# Editing an antibody against a Roseburia DUF4304 protein

Target, a DUF4304 domain-containing protein from Roseburia inulinivorans: MNNTEFKKIVQEITSKYGFMYCKKNYYYNSDKIIVVINLQKSNFDNSYYINYGFYVKDIHNDLQYPKNNECDITGRFLNETNKGIYQLDTMNAEELVVSLEKNILNSTTVSPIT

Starting antibody Fv: VH: QVQLQESGPGLVKPSETLSLTCTVSGGSISRQFYDWGWIRQPPGKGLEWIGSIFNLRKTTYNPSLKSRVTISVDTSKNQFSLKMNSMTAADTAVYYCARLQSGPGLSPSGDSDYDKDYWGQGTLVTVSS VL: QSALTQPPSVSGAPGQRVAISCTGSSANPGSLIIFHWYQQLPRTAPKLLIYGFGRRASGVPDRFSGSQSGTSASLVITGLQPEDEADYFCQSLDIFSNVRVFGTGTKVTVL

Backbone model:
Amino acid sequence: MNNTEFKKIVQEITSKYGFMYCKKNYYYNSDKIIVVINLQKSNFDNSYYINYGFYVKDIHNDLQYPKNNECDITGRFLNETNKGIYQLDTMNAEELVVSLEKNILNSTTVSPIT
Amino acid sequence: QVQLQESGPGLVKPSETLSLTCTVSGGSISRQFYDWGWIRQPPGKGLEWIGSIFNLRKTTYNPSLKSRVTISVDTSKNQFSLKMNSMTAADTAVYYCARLQSGPGLSPSGDSDYDKDYWGQGTLVTVSS
Amino acid sequence: QSALTQPPSVSGAPGQRVAISCTGSSANPGSLIIFHWYQQLPRTAPKLLIYGFGRRASGVPDRFSGSQSGTSASLVITGLQPEDEADYFCQSLDIFSNVRVFGTGTKVTVL
Repeated sequence: MNNTEFKKIVQEITSKYGFMYCKKNYYYNSDKIIVVINLQKSNFDNSYYINYGFYVKDIHNDLQYPKNNECDITGRFLNETNKGIYQLDTMNAEELVVSLEKNILNSTTVSPIT
Repeated sequence: QVQLQESGPGLVKPSETLSLTCTVSGGSISRQFYDWGWIRQPPGKGLEWIGSIFNLRKTTYNPSLKSRVTISVDTSKNQFSLKMNSMTAADTAVYYCARLQSGPGLSPSGDSDYDKDYWGQGTLVTVSS
Repeated sequence: QSALTQPPSVSGAPGQRVAISCTGSSANPGSLIIFHWYQQLPRTAPKLLIYGFGRRASGVPDRFSGSQSGTSASLVITGLQPEDEADYFCQSLDIFSNVRVFGTGTKVTVL
């Protein structure tokens, strides 16, 4: 797939799960945390890294739009082969959607009770 | 176990508004990222999706029905509802409420709660002149 | 939006293979479609069989399989059993718009 298709799918799926695009990042803002998603294009090939971060509001209260390096916990989305890279030349739309929904649900389904 | 139950009148006069309520038990309607929908089936005919609300935030309607349908949620009663205006004999059907599977799924075996559907028993609504 | 087209009926003897087609019209540009399959026994609510990109729902035997390509999908039942006699509906889900469309339905008869 190409960059335009990749970004469109990321935009549509993040929007489905309540993320808003702002300041070149995708933000899910809840009562207790902010989840940040950042798309990082590789300089060497046709690949992306999908970086995520958790910003814990209770210990900060200072930032509305934290960058990944300002988050308390960070990581990368894993593709369907458990690698932290999305190689556009070998990936189709179905694989991307499956991976995005799995990773987003894992990062946003924090129960407010537990 | 999540259970859904439709309630409302079984008989509606032509041109009037249908109002149905779905009561959810064994689970919270407020849990994130579920799709709560209405589906109908005329007697002896096929299924038609009416509309649904995803994550209690995004309501989507069947384009052919959109002008006369409203879906709403009452989180305090753990319920969601359907209103359909301008009923005609063609709207006579069994009406189902459901929590619909809404993505590619999380589990190969289908065991995740996000991989499951739950449907009510259905309620017959007759539009009689 | 037109319903998805399915054959009105298919039949097979026990142990045989049957296939049900589900054909849509042109998809909107840039949309991504998932096909679900439902089984409906007489006077009961539909039951999810296949969801996503061909995953089986919990408790569904592996003789049921689904596949899709573009705006079309297929449900295959191998080793046909008497209890498989039912109505079968495909459903498309546009994951971007959240619009769902049911197919016209197929009655499976076990001979």

The site comprised helical residues from Lys8 to Tyr17 and from Ala93 to Thr109, with Gly18 in a loop and Tyr28 on a strand. H: and L: mark the antibody's heavy and light chains, each numbered sequentially; target residues have no prefix. All structures and binding outcomes here were predicted, not measured. Each mutant was compared with the parent sequence, the best design up to that point.

## Heavy-chain loops and framing contacts

The first mutant was H:Phe33Trp/H:Ser102Trp. In CDR-H1, H:Phe33 lay against Tyr17, Tyr28, Leu105, Thr108 and Thr109; in CDR-H3, H:Ser102 made a backbone hydrogen bond to Lys16. With both edits, predicted affinity fell sharply. No reliable complex emerged, and either bulky indole may have crowded the interface.

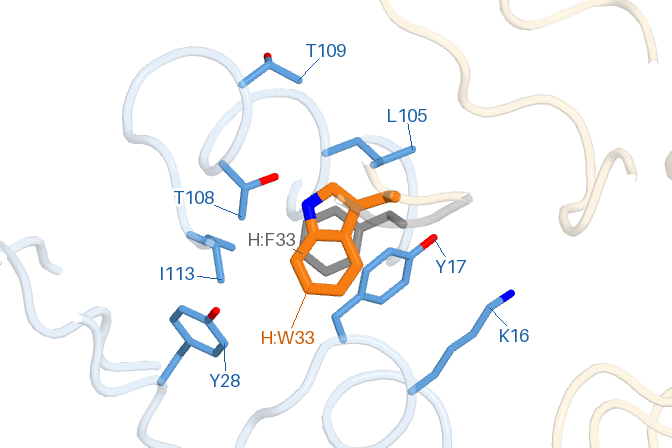
H:Phe33Trp near Tyr17, Tyr28 and Leu105, with the old side chain gray, the new one orange and target residues blue. Dashes in these pictures mark polar contacts in a single prediction; the text follows the consensus of the predictions, so the two can differ.

L:Ile34Val shortened a CDR-L1 residue that had no persistent target contact. The parent sequence was outperformed as a predicted binder, and this mutant replaced it. The valine also stayed clear of the target, but H:Phe33 gained contact with Ile104. Any benefit was probably indirect, perhaps through loop packing.

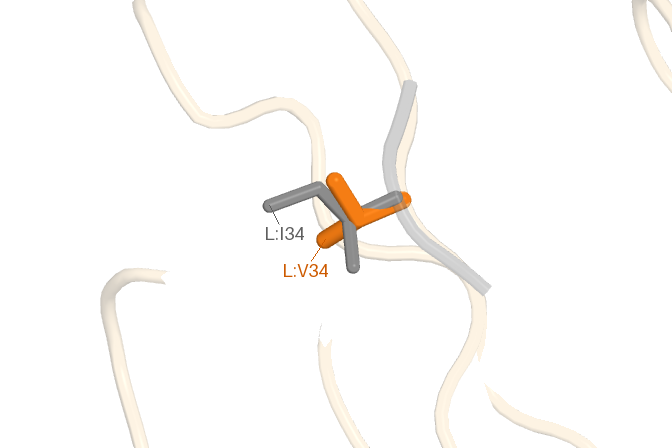
L:Ile34Val, with no target residue close enough to draw.

H:Tyr114Asn replaced a CDR-H3 ring that rested on Leu105. The modelled interaction lost strength against the parent sequence. Asparagine only grazed Leu105, although L:Asn98 gained a hydrogen bond to Lys16. A short, polar amide presumably covered the leucine poorly.

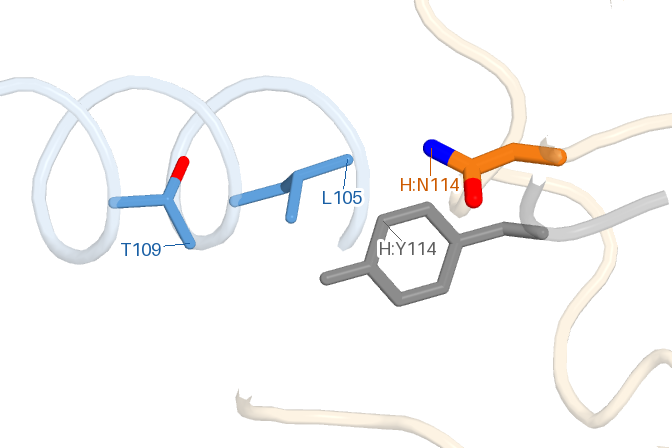
H:Tyr114Asn beside Leu105 and Thr109.

H:Phe54Leu/L:Phe53His changed a CDR-H2 ring lying on Lys16 and Tyr17 and a CDR-L2 ring lying on Glu94 and Val98. The prediction flagged a large affinity loss. The antibody could not be placed with confidence. Both edits reduced nonpolar surface, but their effects could not be separated.

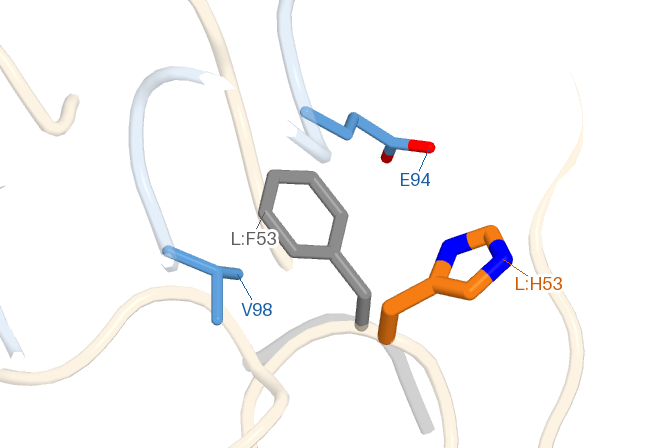
L:Phe53His beside Glu94 and Val98.

## The light-chain side and its neighbours

L:Ser31Leu/L:Arg55Lys altered two peripheral residues, which brushed Lys8 from CDR-L1 and Val98 from CDR-L2, respectively. When the binder carried this pair, its computed affinity dropped steeply. No dependable binding geometry was found, a result that such faint original contacts did not explain.

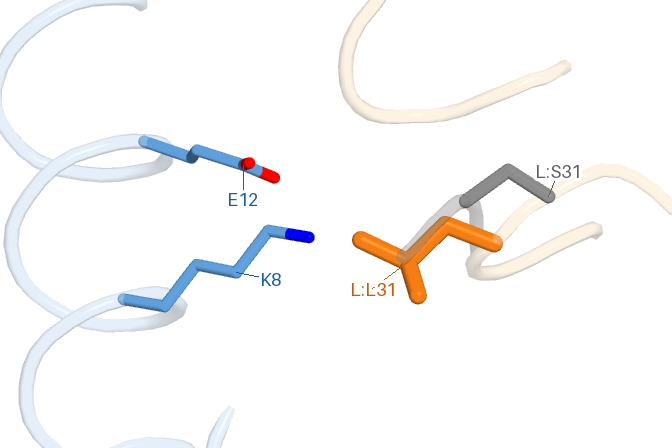
L:Ser31Leu near Lys8 and Glu12.

L:Gly30Lys added a long, charged side chain where the CDR-L1 backbone hydrogen-bonded to Lys8. The parent sequence was roughly matched in predicted binding and was retained. The lysine merely skimmed Lys8, while L:Asn98 gained a hydrogen bond to Lys16, possibly offsetting the lost one.

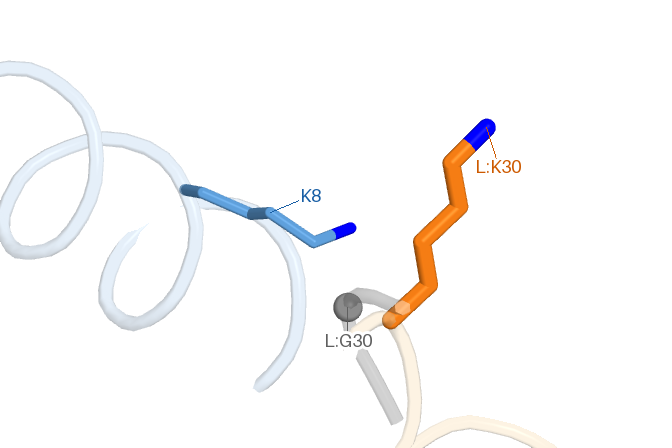
L:Gly30Lys beside Lys8.

L:Phe53Arg put a positive charge in place of the ring on Glu94 and Val98. The modelled interaction was far weaker than that of the parent sequence. Arginine packed against Glu94 and formed a salt bridge with it, but left Val98. H:Leu106 shifted from Tyr17 toward Glu101 and Lys102, H:Phe33 lost Ile104, and H:Gly105 lost its backbone hydrogen bond to Glu101. An exposed ion pair apparently could not repay the lost nonpolar packing and these wider changes.

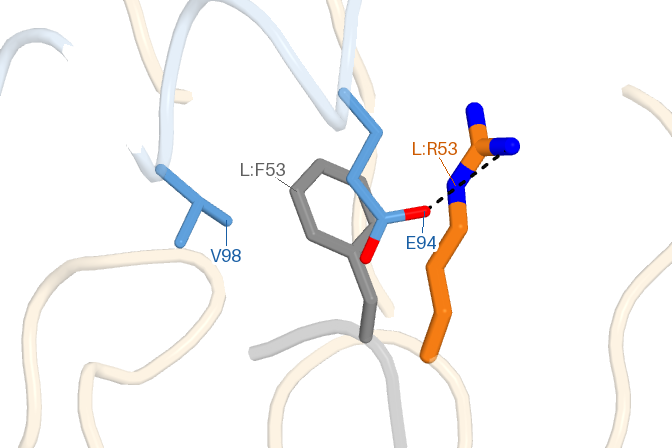
L:Phe53Arg beside Glu94 and Val98.

H:Gly105Val/L:Phe53Met replaced the CDR-H3 glycine bonded to Glu101 along with that same ring over Glu94 and Val98. This pair was flagged for a severe loss of predicted affinity. The complex had no trustworthy arrangement. Valine may have strained a backbone suited to glycine, or flexible methionine may have been a poor substitute for a flat ring.

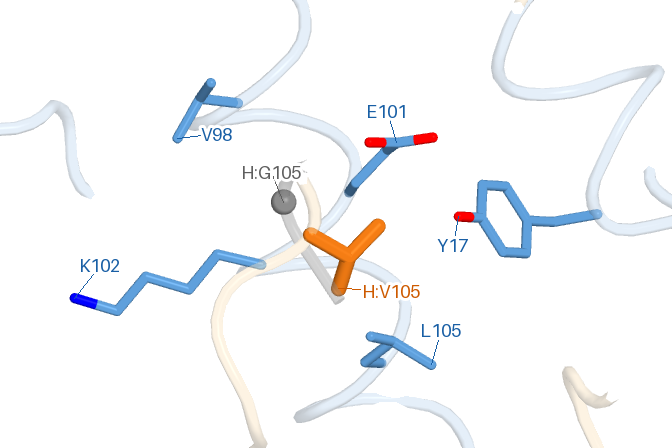
H:Gly105Val among Tyr17, Glu101, Lys102 and Leu105.

L:Gly30Ala added just a methyl group at the backbone contact with Lys8. Expected affinity held about steady, and the parent sequence stayed. The hydrogen bond survived, and L:Asn98 again bonded to Lys16. Since both alanine and lysine were tolerated, this side chain seemed to matter little.

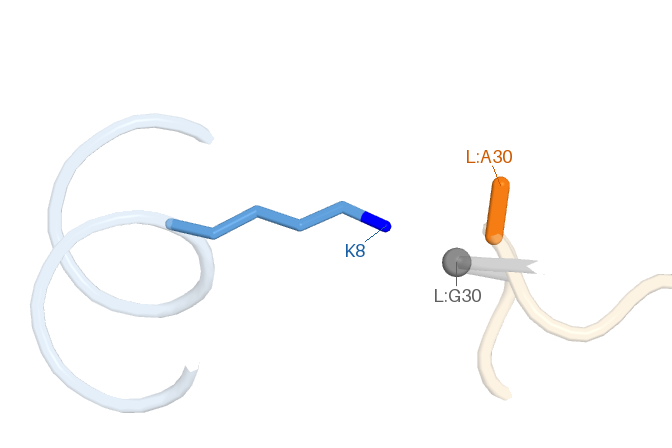
L:Gly30Ala beside Lys8.

## Around the CDR3 loops and CDR-H1

H:Tyr114Gln/L:Pro29Val removed the ring on Leu105 and a CDR-L1 proline that scarcely reached Lys8. The parent sequence remained by far the better predicted binder. No credible bound structure resulted. As with asparagine, an amide may have served Leu105 poorly, though losing proline's rigidity could also have contributed.

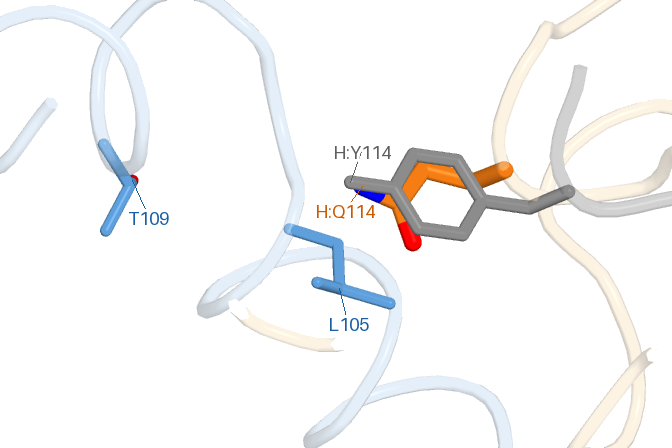
H:Tyr114Gln near Leu105 and Thr109.

H:Pro104Ala/L:Phe53Tyr changed a CDR-H3 proline packed against Val97 and Val98 and added a hydroxyl to the ring on Glu94 and Val98. The computed interaction gained strength, and the mutant became the parent sequence. H:Ala104 made a backbone hydrogen bond to Glu101, tyrosine kept both ring contacts, and L:Leu32 moved from Val97 to Ile9. Freeing a backbone NH, which proline lacks, may have helped, but neither edit was tested alone.

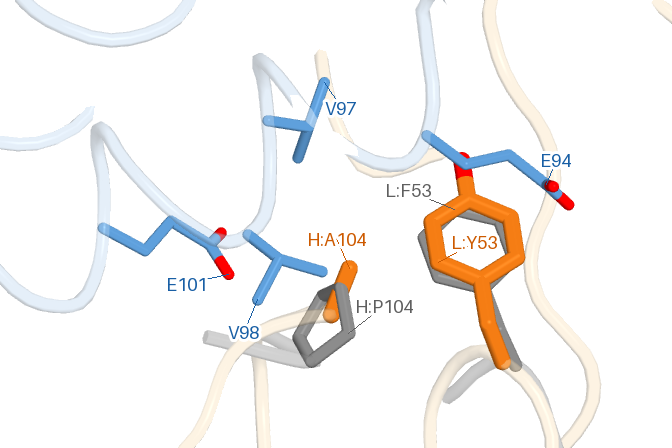
H:Pro104Ala/L:Phe53Tyr with Glu94, Val97, Val98 and Glu101.

L:Ile95Leu/L:Val99Leu lay in CDR-L3, where L:Ile95 touched Val97 and bonded to Lys16 through its backbone, and L:Val99 had no lasting target contact. The prediction flagged an affinity gain, and both edits were carried forward. L:Leu95 kept the bond but left Val97, and L:Leu99 stayed off the target. L:Leu32 regained Val97, H:Gln32 packed against Tyr28, and H:Tyr114 reached Thr109. These scattered gains suggested that the whole antibody had settled more closely.

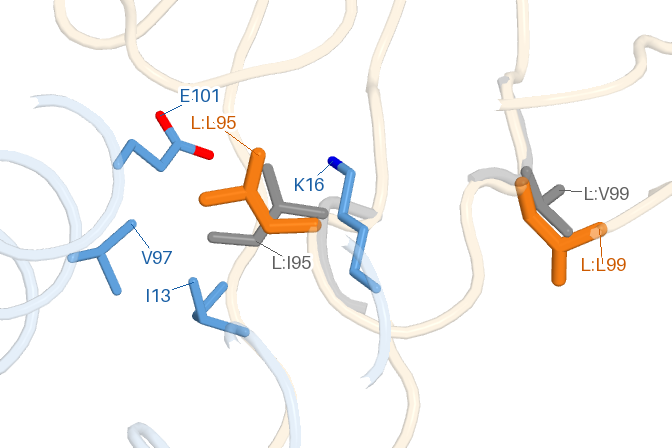
L:Ile95Leu/L:Val99Leu with Ile13, Lys16, Val97 and Glu101.

H:Gln32Gly/L:Leu95Ala trimmed the CDR-H1 glutamine that packed and hydrogen-bonded with Tyr28, and the leucine whose backbone held Lys16. With these edits, predicted affinity fell a long way. Glycine made no stable contact, and alanine only brushed Ile13, Lys16 and Val97. H:Pro108 took over Leu105 from H:Leu106, while H:Tyr114 lost Thr109 and L:Leu32 lost Ile9. Removing side-chain bulk at two separate places probably loosened the fit.

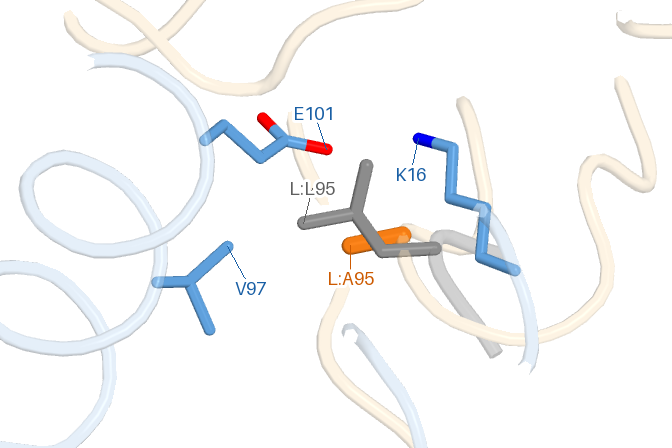
L:Leu95Ala near Lys16, Val97 and Glu101.

H:Phe33Leu exchanged the ring among Tyr17, Tyr28, Leu105, Thr108 and Thr109 for a smaller aliphatic group. The parent sequence was the better binder in the model. Leucine kept Tyr17, Leu105 and Thr109 but lost Tyr28 and Thr108, suggesting that it was too small to span the patch.

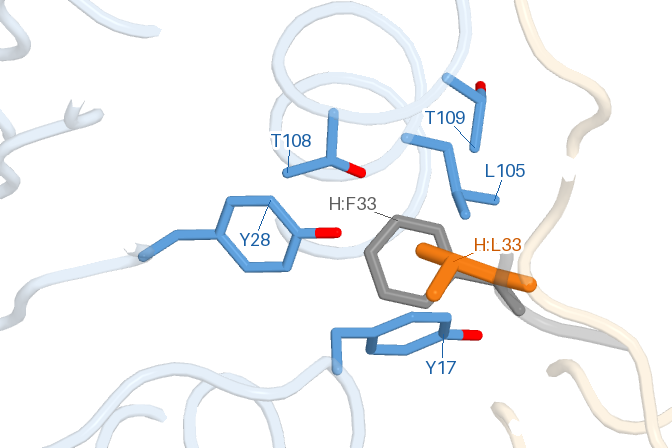
H:Phe33Leu among Tyr17, Tyr28, Leu105, Thr108 and Thr109.

## What the target wanted

The best design combined H:Pro104Ala with L:Ile34Val/L:Phe53Tyr/L:Ile95Leu/L:Val99Leu. Its modelled interface was confident, and it was predicted to bind far better than the starting antibody.

Its sequence: VH: QVQLQESGPGLVKPSETLSLTCTVSGGSISRQFYDWGWIRQPPGKGLEWIGSIFNLRKTTYNPSLKSRVTISVDTSKNQFSLKMNSMTAADTAVYYCARLQSGAGLSPSGDSDYDKDYWGQGTLVTVSS VL: QSALTQPPSVSGAPGQRVAISCTGSSANPGSLIVFHWYQQLPRTAPKLLIYGYGRRASGVPDRFSGSQSGTSASLVITGLQPEDEADYFCQSLDLFSNLRVFGTGTKVTVL

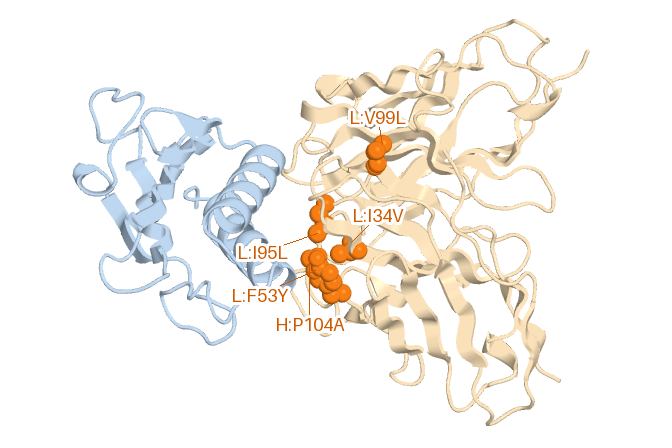
The final complex, with the target pale blue, the binder pale orange and side chains that differ from the start as orange spheres.

The predictions favored aromatic rings at the main packing positions: phenylalanine at H:33 across Tyr17, Tyr28 and Leu105, tyrosine at H:114 on Leu105 and Thr109, and tyrosine or phenylalanine at L:53 over Glu94 and Val98. H:Phe54, H:Leu106, L:Leu32 and L:Phe96 supplied further nonpolar cover, although none was varied alone.

Polar contacts in the favored design came largely from backbone: H:Ser102 and L:Leu95 to Lys16, H:Ala104 to Glu101, and L:Gly30, a tolerant position, to Lys8. H:Gln32 and L:Asn98 added hydrogen bonds to Tyr28 and Lys16.

Overall, the predictions favored modest edits that preserved these contacts, including conservative changes just off the interface. They argued against shrinking H:Phe33, putting an amide at H:114, or trading the L:53 ring for a salt bridge. Paired edits that added bulk at H:33 and H:102, or stripped it from H:32 and L:95, were also disfavored.